# Shaping a minibinder against PqqD

A tryptophan sits on an exposed strand of the target, pyrroloquinoline quinone biosynthesis protein PqqD from Actinomycetes, with acidic residues and a nonpolar patch nearby. The starting 64-residue minibinder pairs one of its own strands with this one and lays helices across the patch.

Target sequence: MRYRIADDVAWVSEEDLDGGEEPTAYLTRVPKGPPILLEGSGCVVWLALDEGGTLEEVIATAAAMTGAEPDSISDDVATLVDQLVVIGVVIEE

Starting binder: PPPPAAASYYGRKRRYRYAPAMEGYREEEVEEFFRLMDMAVAGELSPEELQRRLEEIDERVERR

Modelled complex:
């Protein structure tokens, strides 16, 4: 299974490169979606999904971004990815 | 089509992703769409106000 952001999603993210503030993303399906706000670890997962890949690859990317061990975040990442698939903003291939 | 943009603002990075579904939008509509998204990310626009403003743009596009 590979995961990617759906083609009908427009989004903006902001990252503090100095690490002082948590990252944030707003995303919306076009033309008809409510905006969805992802903050902190939610935004990290979203940015990992922008690279795409298997769930393991998404977990590894998110772990590298946060300095976490992959095993320490794997369940939380998997849960959020599944929620984003159910909403329809992420595609499972 | 709008330029793909990543912008750095003195230690901050923004990424913008255009949806291919926006092909029917005029350039000025895409610009306004992402300006509103920028405001929301910056905390200058509430989720409810963002939704209303984006829906207005989407409706104009649909009417054409």
């Amino acid at each position: 299974m590979r995961y990617r952001i759906a083609d009908d999603v427009a989004w903006v993210s902001e990252e503090d490169l100095d690490g002082g503030e948590e990252p944030t993303a707003y995303l919306t399906r076009v033309p008809k979606g409510p905006p969805i706000l992802l903050e902190g670890s939610g935004c990290v997962v979203w940015l990992a999904l922008d690279e795409g890949g298997t769930l393991e690859e998404v977990i590894a990317t998110a772990a590298a971004m946060t300095g976490a061990e992959p095993d320490s975040i794997s369940d939380d990442v998997a849960t959020l990815v599944d929620q984003l698939v159910v909403i329809g903003v992420v595609i499972e291939e | 089509p709008p330029p793909p943009a990543a912008a750095s603002y003195y230690g901050r990075k923004r990424r913008y992703r255009y949806a291919p579904a926006m092909e029917g939008y005029r350039e000025e509509e895409v610009e306004e769409f992402f300006r509103l998204m920028d405001m929301a990310v910056a905390g200058e626009l509430s989720p409810e106000e963002l939704q209303r403003r984006l829906e207005e743009i989407d409706e104009r596009v649909e009417r054409r």

The structures and all effects on binding are a prediction model's presumably reasonable guesses, and none has been measured. Every change is in the binder, and each variant is compared with the current lead, the best design so far.

## The helices and their flanking contacts

Binder Met37, in the second helix, rests against target Trp11, Val12, Tyr26 and Thr28. What happens on changing Met37 to Val?

Result: The variant is far inferior by the score, and the model cannot place it reliably. Valine is probably too short to fill this space, and its branched side chain suits helices poorly.

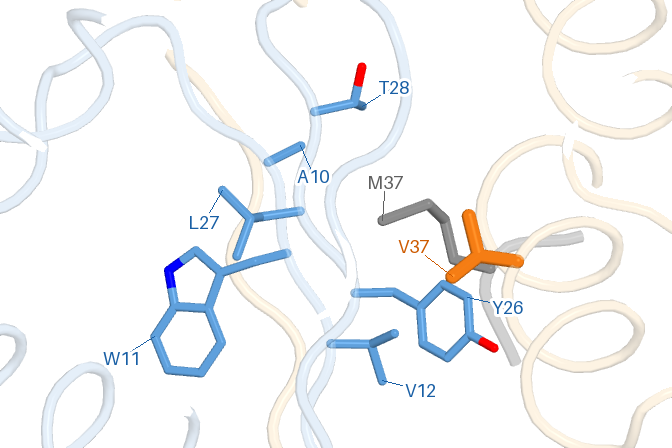
Met37 to Val, with the old side chain gray, the new one orange, and target residues including Trp11, Val12, Tyr26 and Thr28 blue. Here and below, any dashes link polar atoms that lie close in one sampled model; only those that persist from model to model count as bonds in the text.

Binder Tyr25, in a loop, touches target Val30, while Asp58 in the third helix touches target Pro31. What if we combine Tyr25 to Trp with Asp58 to Glu?

Result: Superior by the score, this pair becomes the current lead. Both contacts persist, and Glu58 adds a hydrogen bond to the backbone of target Lys32. Glutamate's longer reach or tryptophan's broader ring could be responsible.

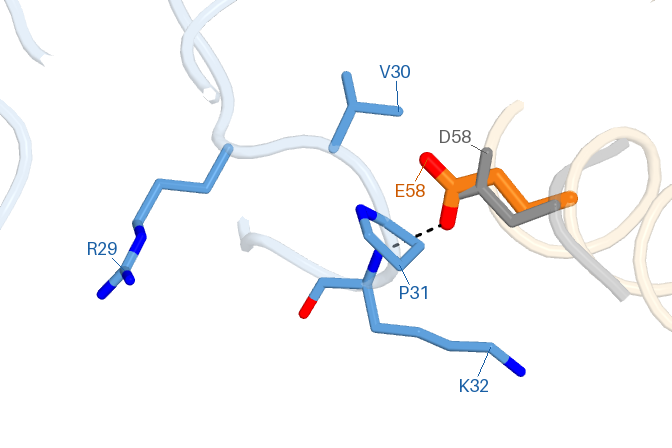
Asp58 to Glu, beside target Arg29, Val30, Pro31 and Lys32.

Binder loop residue Tyr18 grazes target Val9, and Val41 in the second helix meets target Val12, Glu14 and Tyr26. How do Tyr18 to Phe and Val41 to Trp fare together?

Result: By the score, they are far inferior. Trp41 trades target Tyr26 for Ser13, while binder Arg15 and Met37 both lose target Trp11. The bulky ring may disturb the fit, though either change could contribute.

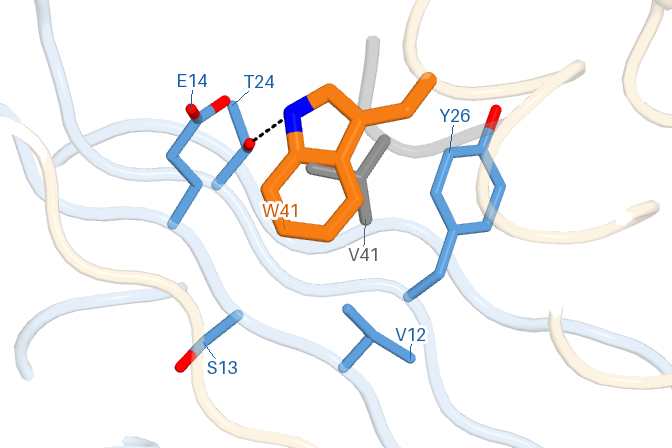
Val41 to Trp, near target Val12, Ser13, Glu14 and Tyr26.

In the pairing strand, binder Lys13 touches target Leu17 and shares a backbone hydrogen bond with target Glu15. Phe33 in the second helix covers target Ala10, Thr28 and Val30. What do you expect from Lys13 to Trp with Phe33 to Asn?

Result: The combination is far inferior by the score, with no dependable arrangement of the complex. Putting a small polar group over the nonpolar patch is a plausible cause, but Trp13 may share the blame.

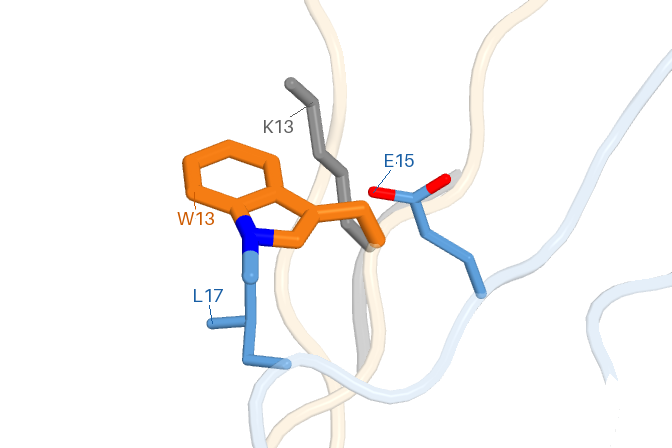
Lys13 to Trp, with target Glu15 and Leu17.

## The loop after the strand and the tyrosine patch

Binder Ala19, in the loop after the pairing strand, nestles against target Asp8 and Val30. What does Ala19 to Ser do?

Result: Serine is inferior by the score. It keeps target Asp8 and hydrogen-bonds to the backbone of target Asp7, but leaves Val30. The new bond apparently does not make up for lost nonpolar packing.

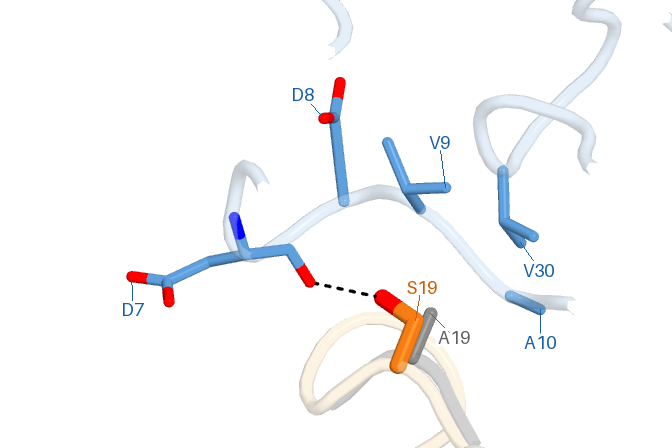
Ala19 to Ser, among target Asp7, Asp8, Val9, Ala10 and Val30.

Return to binder Val41, against target Val12, Glu14 and Tyr26. How does Val41 to Trp behave alone?

Result: It is inferior by the score. The ring additionally reaches target Thr24 and Leu37, but binder Arg15 loses target Trp11 and Leu47, suggesting that the bulk shifts the binder. The larger drop seen earlier implies that Tyr18 to Phe adds a cost in that pairing.

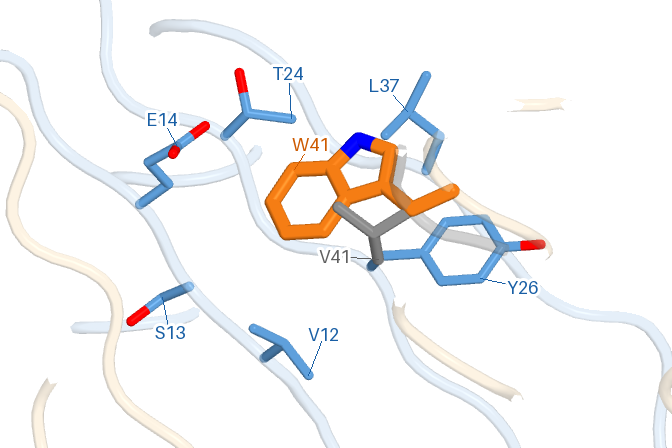
Val41 to Trp, with the old binder laid onto the new pose, near target Val12, Glu14, Thr24, Tyr26 and Leu37.

Binder Pro47, in the third helix, only brushes target Tyr26 and Pro35. What follows from Pro47 to Glu?

Result: The score rates this variant superior, and it becomes the current lead. Glu47 lies against target Tyr26, and binder Met37 gains target Leu27. The longer side chain probably reaches the ring more easily.

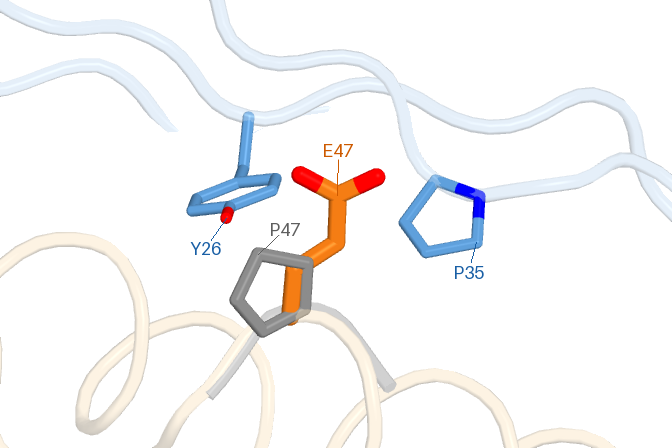
Pro47 to Glu, beside target Tyr26 and Pro35.

## The strands and the adjoining loop

Binder Ala6, in the first strand, has no lasting target contact, whereas Ala19 touches target Asp8 and Val30. What about Ala6 to Gly with Ala19 to His?

Result: This pair is far inferior by the score. Neither new residue holds a contact, and backbone hydrogen bonds to target Glu15 and Leu17 disappear. Histidine may be too large, although glycine could also loosen the first strand.

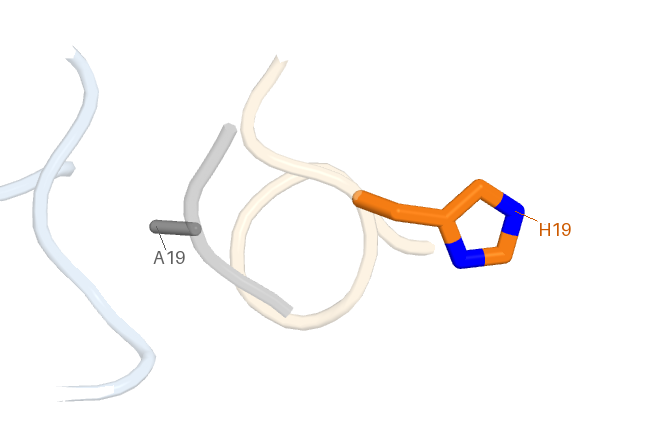
Ala19 to His, with the old binder laid onto the new pose.

Binder Arg15, in the pairing strand, touches target Trp11 and Leu47, forms a salt bridge with target Glu15, and bonds backbone to backbone with target Ser13. Where does Arg15 to Asn leave us?

Result: The score is about level, so Arg15 stays. Asn15 loses the salt bridge and Leu47, but keeps Trp11 and the backbone bond, and adds a hydrogen bond to Ser13. Backbone pairing may matter more here than charge.

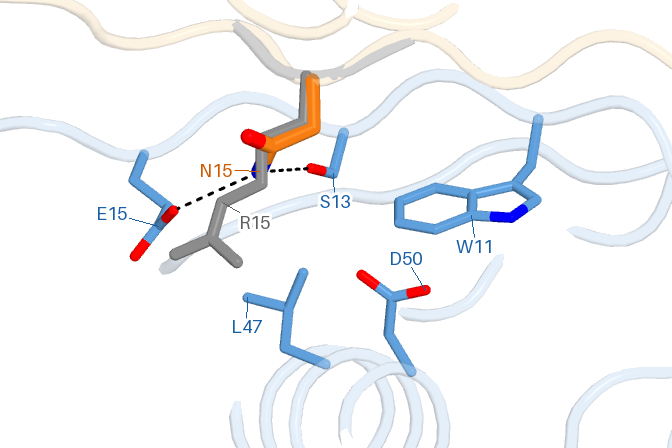
Arg15 to Asn, with target Trp11, Ser13, Glu15, Leu47 and Asp50.

Next door, binder Arg14 forms a salt bridge with target Glu14, while Ala40 in the second helix touches target Tyr26. How would you rate Arg14 to Ile with Ala40 to Leu?

Result: Far inferior by the score, the variant has no trustworthy modelled placement. Lost charge pairing, crowding at Tyr26, or both could explain this.

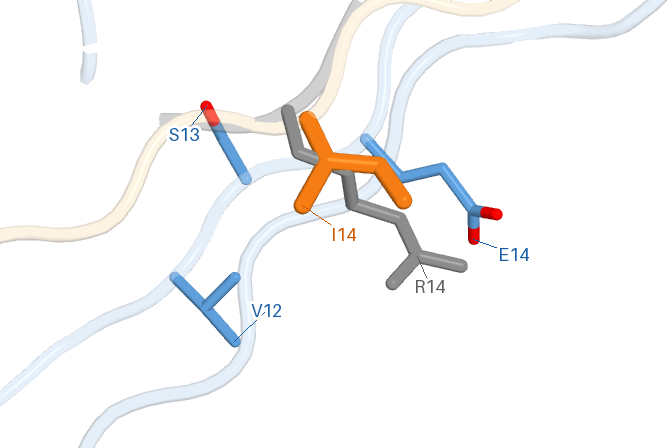
Arg14 to Ile, alongside target Val12, Ser13 and Glu14.

Binder Ala19 still sits against target Asp8 and Val30. What comes of Ala19 to Pro?

Result: Proline proves inferior by the score. It touches target Asp8, Val9 and Ala10 but not Val30, and binder Val41 and Glu47 lose target Tyr26. Its rigid ring may tilt the binder.

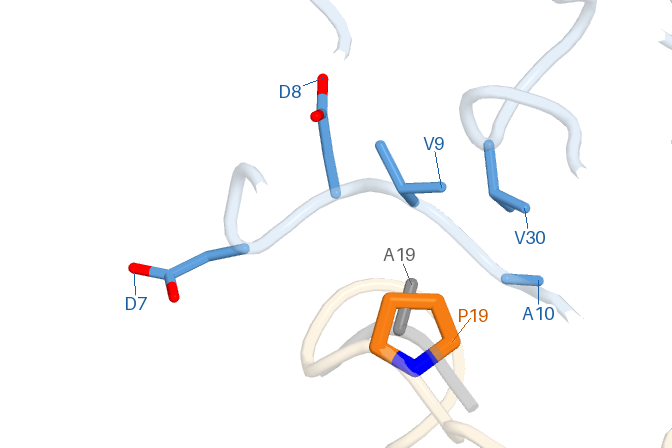
Ala19 to Pro, near target Asp8, Val9, Ala10 and Val30.

## The first helix and the strand region

Binder Pro20, in the first helix, makes only glancing contact with target Asp7. What happens with Pro20 to Arg?

Result: The change is superior by the score and joins the current lead. Arg20 lies against Asp7, forming a salt bridge and a backbone hydrogen bond. Proline lacks a backbone NH, so gaining that donor may be part of the benefit.

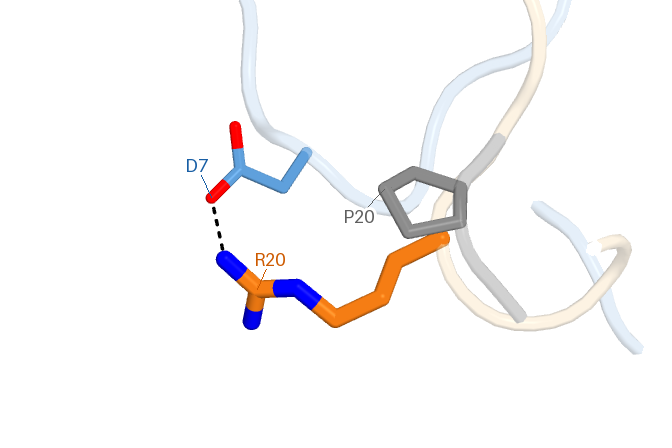
Pro20 to Arg, beside target Asp7.

Binder Ser8, in the first strand, has no regular partner on the target. Does Ser8 to Pro matter?

Result: By the score, the two are comparable, and Ser8 remains. Proline finds no partner either, which probably explains the indifference.

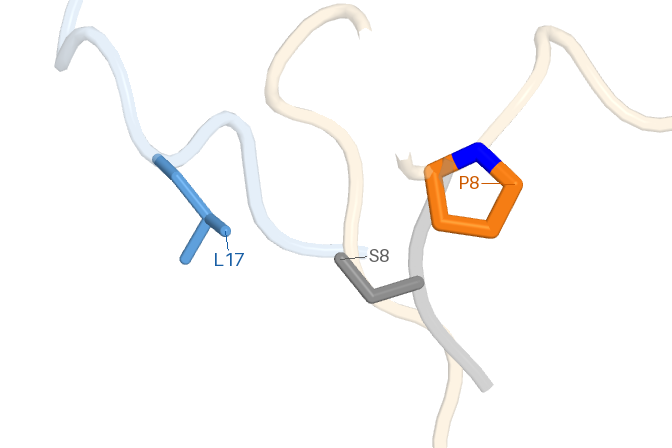
Ser8 to Pro, with target Leu17.

Binder Ala19 now contacts target Asp8, Val9, Ala10 and Val30. What would Ala19 to Arg do?

Result: Arginine is far inferior by the score. It holds no contact despite the nearby acids, and the binder also loses a backbone bond to target Leu17 and a salt bridge to target Glu14. The space seems too tight for a long side chain.

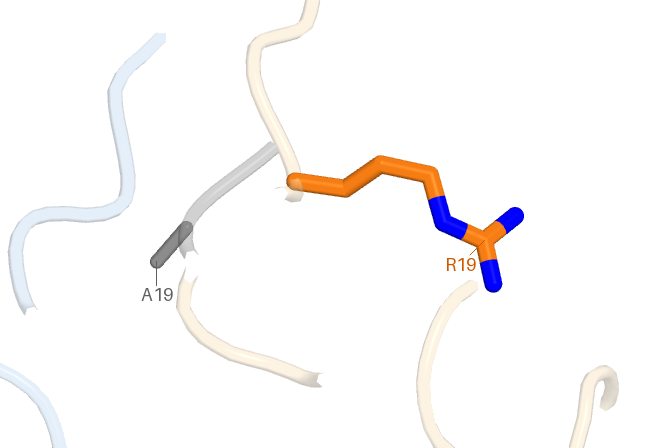
Ala19 to Arg, with the old binder laid onto the new pose.

Binder Arg15 keeps its earlier contacts and now also pairs with target Asp50, while Ala42 in the second helix skims target Glu14. How about Arg15 to Gln with Ala42 to Lys?

Result: The score hardly moves, and neither change is kept. Gln15 retains only the backbone bond to target Ser13. This again suggests a replaceable side chain, although Lys42, still only skimming Glu14, might compensate.

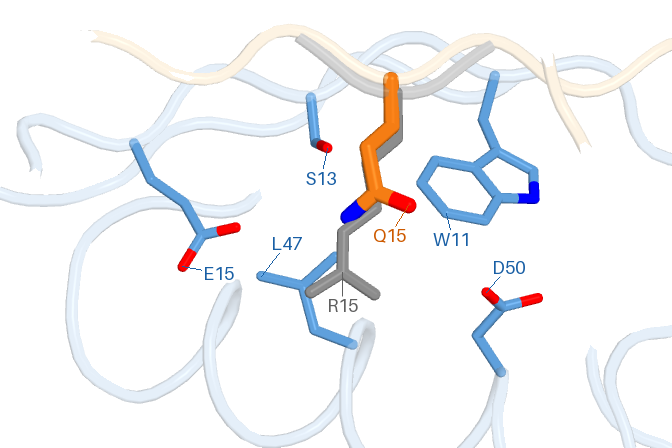
Arg15 to Gln, with target Trp11, Ser13, Glu15, Leu47 and Asp50.

Binder Arg20 engages target Asp7 through packing, charge and backbone. What does Arg20 to His bring?

Result: The variant is roughly equal by the score, so Arg20 stays. Histidine keeps the packing and backbone bond, suggesting that the salt bridge is dispensable.

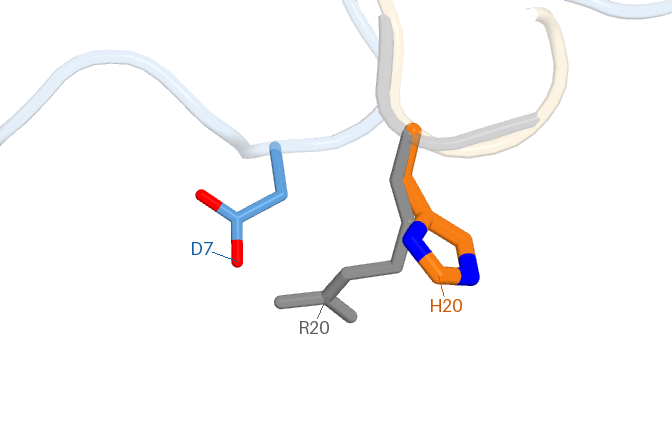
Arg20 to His, beside target Asp7.

With binder Ser8 still unpartnered and Arg20 on target Asp7, what do you expect of Ser8 to Phe with Arg20 to Leu?

Result: Together they are far inferior by the score. Phe8 touches target Leu17, and Leu20 keeps the same contacts that histidine does. The contacts do not explain the drop, and neither change can be singled out.

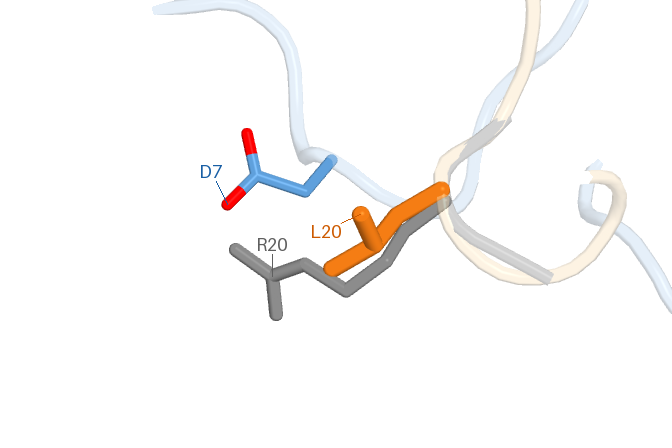
Arg20 to Leu, beside target Asp7.

## The whole interface

The best design carries Tyr25 to Trp, Asp58 to Glu, Pro47 to Glu and Pro20 to Arg. It is far superior to the start by the score, and its interface is predicted with confidence.

Final binder: PPPPAAASYYGRKRRYRYARAMEGWREEEVEEFFRLMDMAVAGELSEEELQRRLEEIEERVERR

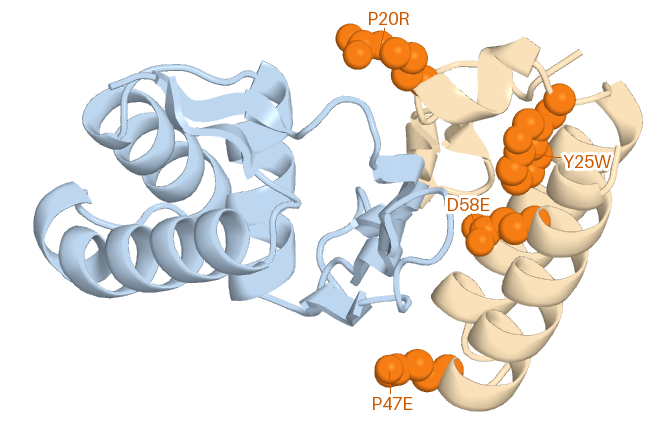
The final complex, with the target pale blue, the binder pale orange, and side chains that differ from the start as orange spheres.

The predictions favor a binder strand whose residues 13, 15 and 17 pair with the backbone of target Glu15, Ser13 and Trp11. Arginines along it meet the target's acids, though position 15 accepts a neutral polar side chain. Nonpolar binder residues cover the adjoining patch, with long, flexible Met37 at the center and Phe33 alongside.

Around this core, they favor alanine at binder position 19, arginine or histidine at 20 with a backbone bond to target Asp7, and glutamate at 47 against target Tyr26. Binder Trp25 and Glu58 are supported as a pair.

They disfavor valine at 37, tryptophan at 41, and larger, polar or rigid replacements at 19. Removing binder Phe33 or Arg14, or enlarging Ala40, also looks risky, though that evidence comes only from combined changes.